Engineer: The target is a resolvase/invertase-type recombinase catalytic domain-containing protein from Alphaproteobacteria.

Target sequence: MVAFVAYSRVSTDRHGKSGLGLDAQRSAVAGFVAGRGELVAEFTEVESGRKNDRPQLAAALDLCRRQKAMLVIAKLDRLARNVAFISRLMESGAEFVVVDNPHATKLLMHMLAAFAEHERDQI

Starting minibinder sequence: SRKAGMIRLLEKQIEIAEAQKQIFAESNQSEGFKRDAAEAHDRALRDFRDNLRDVKGVPGDLSRRQERRAKPRAMRIMLAGVAALDDVWNRNQ

Here is the predicted structure of the unmutated complex.
Amino acid sequence: MVAFVAYSRVSTDRHGKSGLGLDAQRSAVAGFVAGRGELVAEFTEVESGRKNDRPQLAAALDLCRRQKAMLVIAKLDRLARNVAFISRLMESGAEFVVVDNPHATKLLMHMLAAFAEHERDQI
Amino acid sequence: SRKAGMIRLLEKQIEIAEAQKQIFAESNQSEGFKRDAAEAHDRALRDFRDNLRDVKGVPGDLSRRQERRAKPRAMRIMLAGVAALDDVWNRNQ
């Protein structure tokens, strides 16, 4: 049974449209995790767009490391806008999955496995 | 060696991209989707192959500094390719 840690991002758009997107993200994660393992924690980041300070991501990654858990990210709309975020995840060495785009997730997972194999072969 | 390890990583990236290109070409998606996906894969493959050629062209082994520069390049090309495929998917939904 695999342990999952959920990480969700919400933006406080002008006029406060957050919350609704968070419920959709939670439902997607719950659907993905069902039958695959157990959701042991959930972290939510409110992003203003001003800083790349992400204390909730750091906490989620720390828990994943301690519990040997997989990070689950519900939605990465327009991966091009999230390249810096994904780069930081890859540099952290975390294993993760993106729920809402199976083709992008499959390519990411295969490529990340190749990077992980490379890192193991260095020593 | 650092060079040999880098070459293996880059060859694996090419292999993965080629395999995924074939999967899309054989799918039951629209012809517009298949054309767009093939073009995105071909752009990524060109960049992966350019990176591999550049690594192979370094005389001797890679220095630690050279490896620290080559690995982020491989990562950036991968992320650009993934983002392009995500855009193809979203345009064809």

Analyst: All structures and binding changes here are computed predictions, with nothing measured at the bench.

Engineer: Take K12M/E67D. Binder Lys12 rests against target Ala114, while Glu67 only grazes target His118 and Gln122.

Analyst: That mutant is expected to be a weaker binder. It has no reliable modelled placement, so the cause is unclear, and the starting design remains the parent.

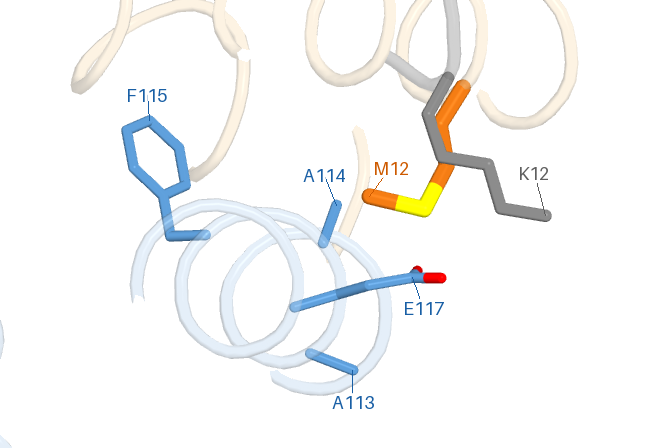
K12M laid onto the parent's pose near Ala114 and Glu117, with the old side chain gray, the new one orange and target residues blue. Each close-up shows one of several predicted models, with close polar atoms joined by dashes; a bond that most other predictions lack is treated as absent in the text.

Engineer: What about L9F/G81A? Binder Leu9 sits against target Ala114, Phe115 and His118, and Gly81 hardly reaches target Leu107.

Analyst: Predicted affinity is essentially unchanged, so neither swap is kept. Phe9 meets the same residues, and Ala81 stays peripheral. Elsewhere, binder Ala83 gains contact with target Arg81, while binder Asp86 comes near the like-charged target Asp100. Position 9 seems to accept either hydrophobic side chain.

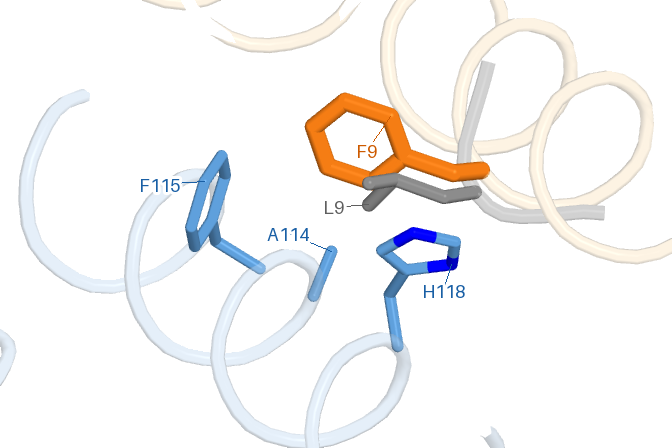
L9F beside target Ala114, Phe115 and His118.

Engineer: In M6R/I16R, binder Met6 starts out brushing target His118, and Ile16 lies against target His110 and Met111.

Analyst: The pair is expected to hurt, and the complex becomes too uncertain to read. A charge beside the greasy Met111 could be costly, but I can't separate the two arginines.

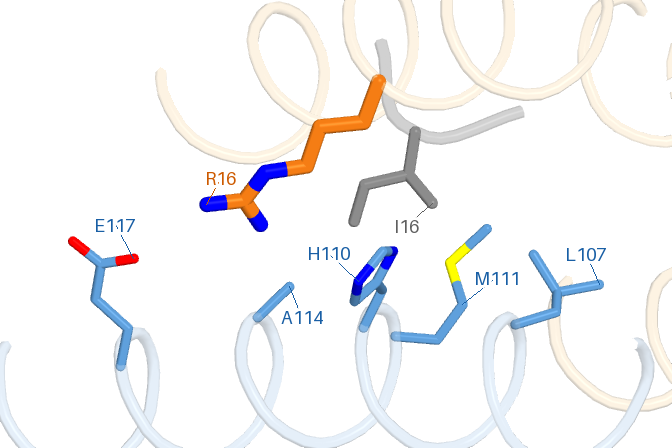
I16R laid onto the parent's pose near target His110 and Met111.

Engineer: And I16W/V82L? That changes Ile16 again, along with binder Val82, which nestles among target Ala104, Leu107 and Leu108.

Analyst: Predicted affinity decreases, with no trustworthy pose. Both swaps add bulk where side chains already meet the target, so crowding at either site is plausible.

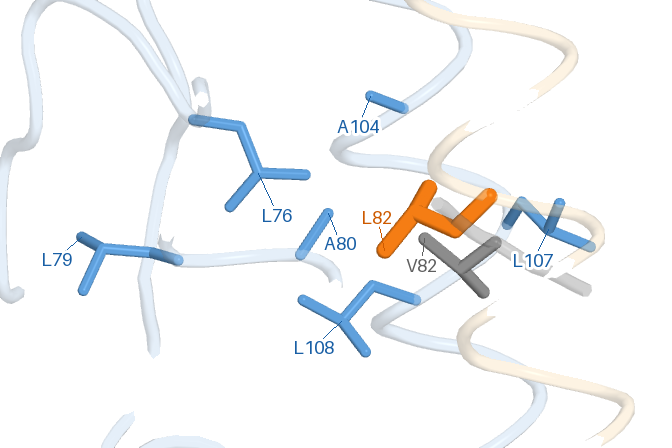
V82L among target Ala104, Leu107 and Leu108.

Engineer: How about R8Y/D86P? Binder Arg8 skims target Asp121. Binder Asp86 touches target Leu79 and hydrogen-bonds to Asn101.

Analyst: This is expected to reduce affinity, and the binding mode is unresolved. Proline cannot make that side-chain hydrogen bond and tends to disrupt helices, though Tyr8 may contribute too.

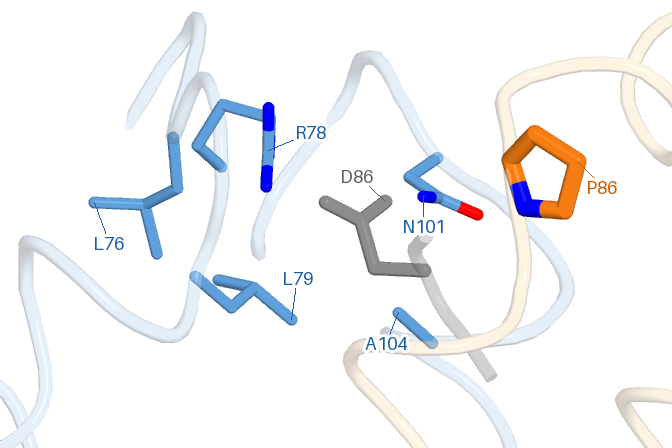
D86P laid onto the parent's pose near target Leu79 and Asn101.

Engineer: What does Q13L do alone? Gln13, on the binder's first helix, contacts target Met111.

Analyst: It is expected to make a stronger binder, and this mutant becomes the parent. Leu13 keeps Met111 and also reaches target Phe115, while binder Leu85 picks up target His103. A nonpolar side chain probably suits the methionine and phenylalanine better than an amide that needs hydrogen-bond partners.

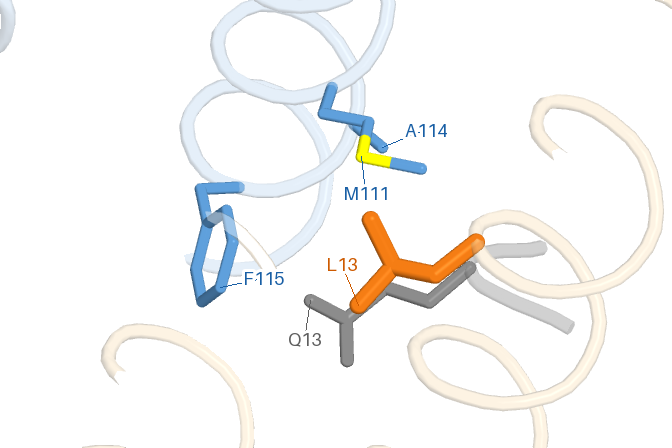
Q13L beside target Met111, Ala114 and Phe115.

Engineer: Consider L79V/L85S on the binder's third helix. Its Leu79 covers target Ala80, Val83 and Ile86, and Leu85 has that His103 contact.

Analyst: Predicted affinity decreases sharply, and no dependable pose emerges. Valine is shorter, and serine is both smaller and polar, so lost hydrophobic coverage at either position may be responsible.

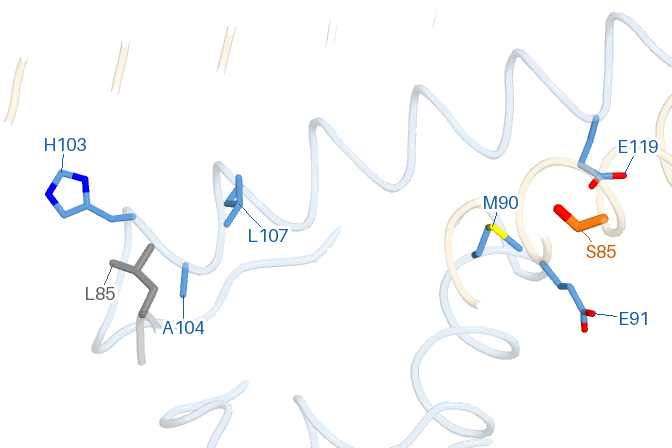
L85S laid onto the parent's pose near target His103, Ala104 and Leu107.

Engineer: What happens with L13Y/W89F? Binder Leu13 spans target Met111 and Phe115. Binder Trp89 leans on target Asn101 and His103 and hydrogen-bonds to the Asp100 backbone.

Analyst: The result is expected to be a much weaker binder. Tyr13 touches Met111 and Ala114 and bonds to the Met111 backbone, but loses Phe115, as do binder Ala74 and Met78. Phe89 keeps Asn101 and His103 but lacks the ring NH for the hydrogen bond. Either loss could matter.

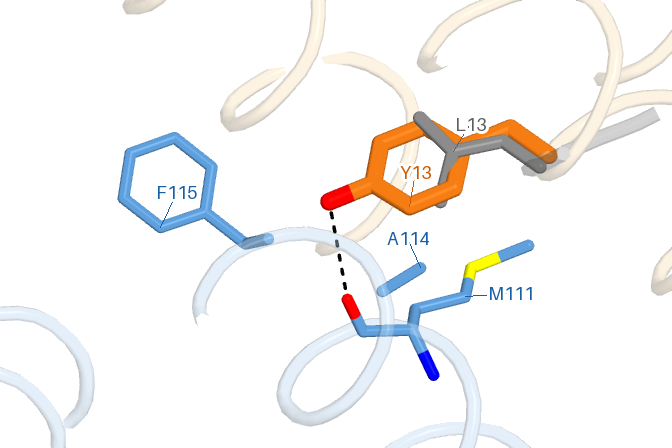
L13Y beside target Met111, Ala114 and Phe115.

Engineer: Now K71Y/M75F. Binder Lys71 lies along target Phe115 and forms a salt bridge with Glu119. Binder Met75 touches target Met90 and Phe115.

Analyst: Together they are expected to enhance affinity, and both carry forward. Tyr71 contacts Phe115 and His118 and replaces the salt bridge with a hydrogen bond to Glu119. Phe75 keeps Phe115 and trades Met90 for target Ile86. The rings likely enclose Phe115 more snugly, though the credit belongs to the pair.

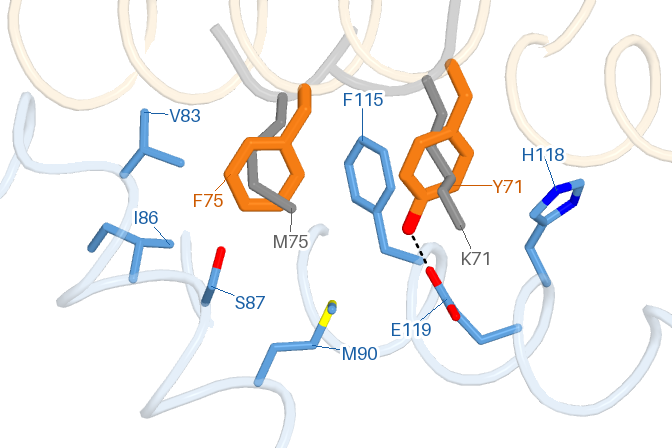
K71Y/M75F near target Ile86, Phe115, His118 and Glu119.

Engineer: And G5W/Q20W? Binder Gly5 makes a backbone hydrogen bond to target His118. Binder Gln20 touches target Leu107 and bonds to the backbones of His103 and Leu107.

Analyst: They are expected to hurt badly. Trp5 meets target His118 and Asp121, while Trp20 spreads over His103, Lys106, Leu107 and His110, hydrogen-bonding to His110. Binder Phe75 also gains target Met90. However, the original hydrogen bonds disappear, binder Ala83 leaves target Arg81, and binder Leu85 leaves His103. The big rings may shift the binder out of position.

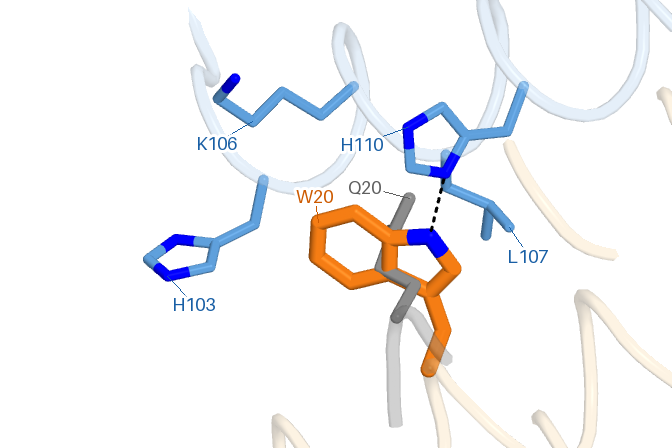
Q20W beside target His103, Lys106, Leu107 and His110.

Engineer: What about F75L alone? Binder Phe75 bridges target Ile86 and Phe115.

Analyst: Predicted affinity decreases, so phenylalanine stays. Leu75 retains Phe115 but loses Ile86, and binder Gln20 drops its bond to the target's Leu107 backbone. Being hydrophobic seems insufficient here without the reach to span both residues.

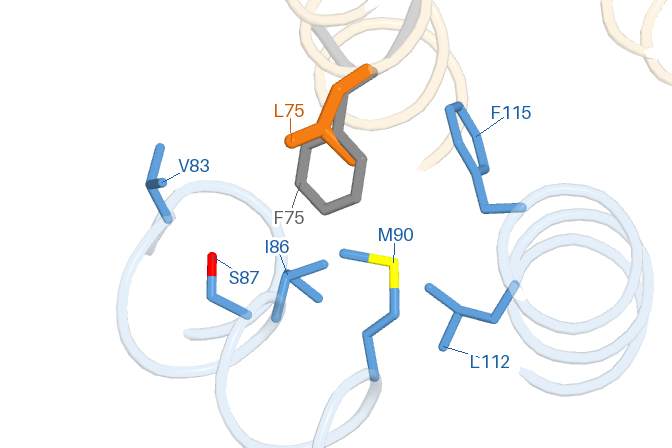
F75L between target Ile86 and Phe115.

Engineer: Take A74I/W89A. Binder Ala74 touches target Phe115, and Trp89 still engages target Asp100, Asn101 and His103.

Analyst: A large drop in affinity is predicted. Ile74 still touches only Phe115, while Ala89 scarcely reaches Asn101 and loses the rest. Even separating binder Asp86 from the like-charged Asp100 doesn't compensate. Losing tryptophan is the likelier cause, although isoleucine could also fit poorly.

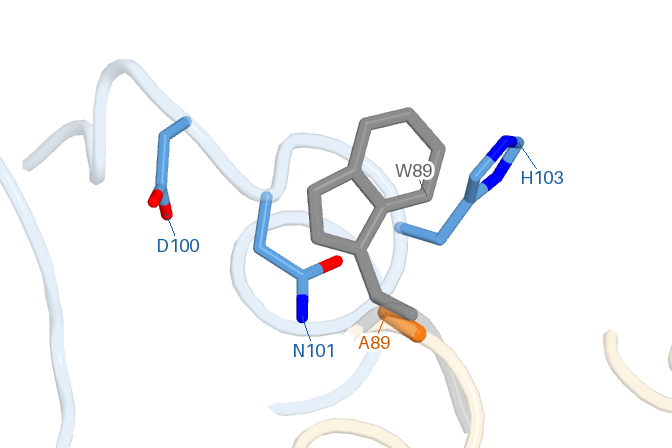
W89A near target Asp100, Asn101 and His103.

Engineer: How does F24T/L85F fare? Binder Phe24 contacts target His103, and Leu85 now touches both His103 and Ala104.

Analyst: The combination is expected to help, and it becomes the parent. Thr24 makes no consistent target contact, and Phe85 keeps His103 and Ala104. Binder Met78 loses target Leu108, and binder Gln20 loses its bond to the Leu107 backbone. The contacts don't explain the gain, though one ring may fit beside His103 better as the other leaves.

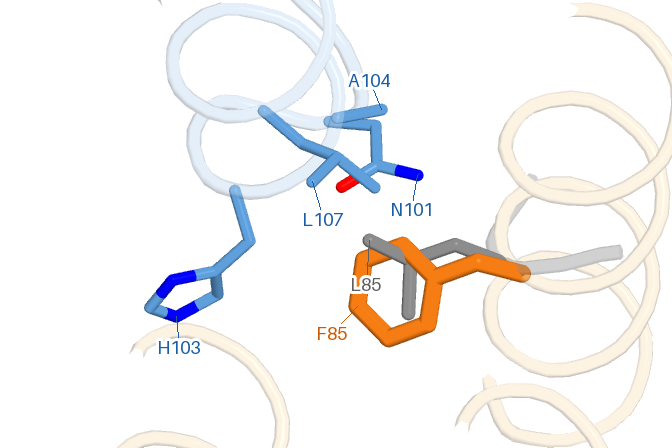
L85F beside target His103 and Ala104.

Engineer: And L13W by itself, where binder Leu13 touches target Met111 and Phe115?

Analyst: It is expected to reduce affinity greatly. Like tyrosine, Trp13 contacts Met111 and bonds to its backbone but loses Phe115. Binder Leu9 also leaves target Ala114, Ala74 leaves Phe115, and Tyr71 switches its hydrogen bond from target Glu119 to His118. Binder Leu79 and Phe85 gain target Ala80 and Leu107, respectively, to no avail. A large ring at 13 apparently disturbs the fit around Phe115.

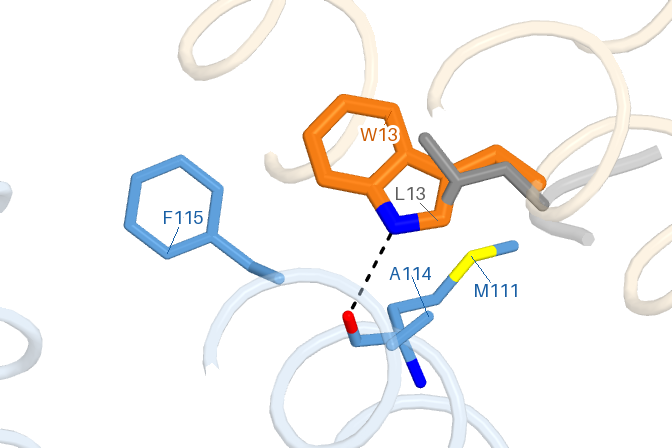
L13W beside target Met111, Ala114 and Phe115.

Engineer: What about L79F/D87P? Binder Leu79 rests on target Val83 and Ile86, and binder Asp87 forms a salt bridge with target Arg81.

Analyst: That mutant is expected to be a far weaker binder, with no credible pose. Proline removes the charge and may bend the helix, while phenylalanine may crowd its neighbors. I can't tell which dominates.

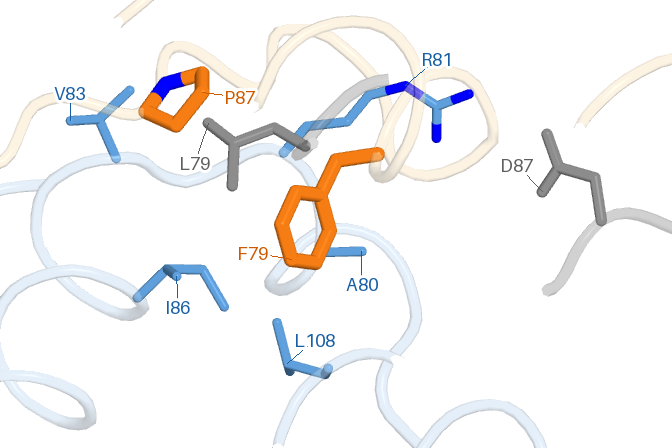
L79F/D87P laid onto the parent's pose near target Arg81, Val83 and Ile86.

Engineer: Consider Q20Y/D87N. Binder Gln20 touches target Leu107, and Asp87 has the same salt bridge.

Analyst: Predicted affinity decreases. Tyr20 contacts target Lys106, Leu107 and His110, with a hydrogen bond to His110. Neutral Asn87 has no lasting partner, however, and binder Trp89 loses target His103. The missing salt bridge may outweigh the added contacts, or a ring at 20 may itself be unfavorable.

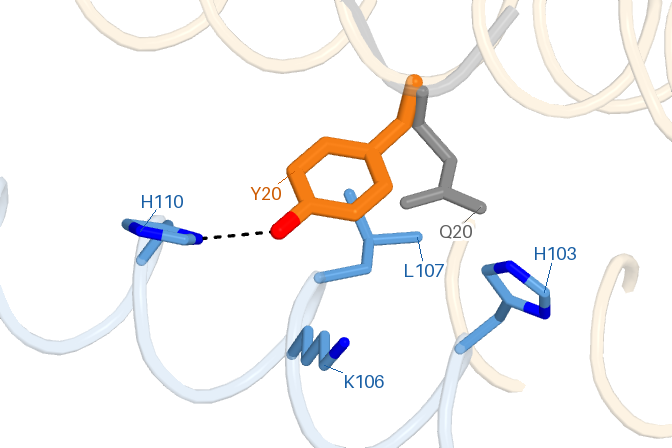
Q20Y beside target Lys106, Leu107 and His110.

Engineer: What does I16H do? Binder Ile16 still lies against target His110 and Met111.

Analyst: It is expected to make little difference, so the parent stands. His16 keeps both contacts, and binder Lys12 gains a salt bridge with target Glu117. The site seems to tolerate a moderately sized polar ring, so polarity alone may not explain the arginine mutant.

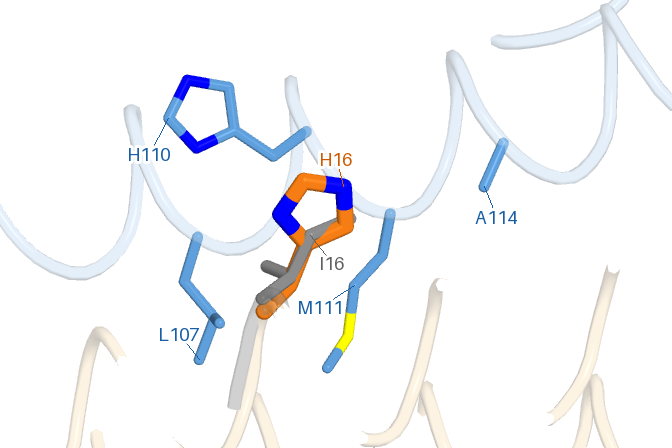
I16H beside target His110 and Met111.

Engineer: Which design comes out best overall?

Analyst: The one carrying Q13L/F24T/K71Y/M75F/L85F. It has a confidently modelled interface and is expected to be a much stronger binder than the start.

Final sequence: SRKAGMIRLLEKLIEIAEAQKQITAESNQSEGFKRDAAEAHDRALRDFRDNLRDVKGVPGDLSRRQERRAYPRAFRIMLAGVAAFDDVWNRNQ

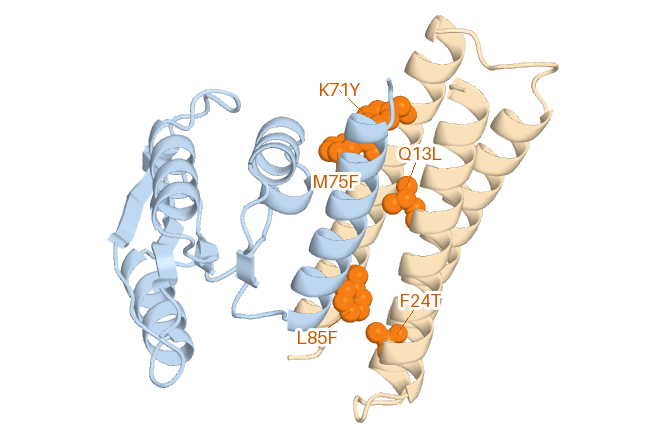
The final complex, with the target pale blue, the binder pale orange and side chains that differ from the start as orange spheres.

Engineer: So what does this target want from a binder?

Analyst: The predictions favor close hydrophobic coverage of target Met111 and Phe115. Binder Leu9, Leu13, Ala74 and Met78 gather there, with leucine preferred at 13 and isoleucine or histidine acceptable at 16. Tyr71 adds a ring and a hydrogen bond to target Glu119, and Phe75 reaches across to target Ile86. Binder Leu79 and Val82 extend the nonpolar surface over target Val83, Leu107 and Leu108.

Further along, they favor Phe85, introduced with Thr24, against target His103, and Trp89 against the Asp100 and Asn101 loop. Binder Asp86 bonds to Asn101, and Asp87 pairs with target Arg81.

The clearest things to avoid are a large ring at binder position 13 and leucine in place of Phe75. Evidence from paired swaps also cautions against rings at 20, resizing Leu79, shrinking Trp89, removing the charge at 87 and placing proline in the third helix. Extra contacts bring no predicted benefit in mutants that also lose the fit around Phe115 or the established polar bonds.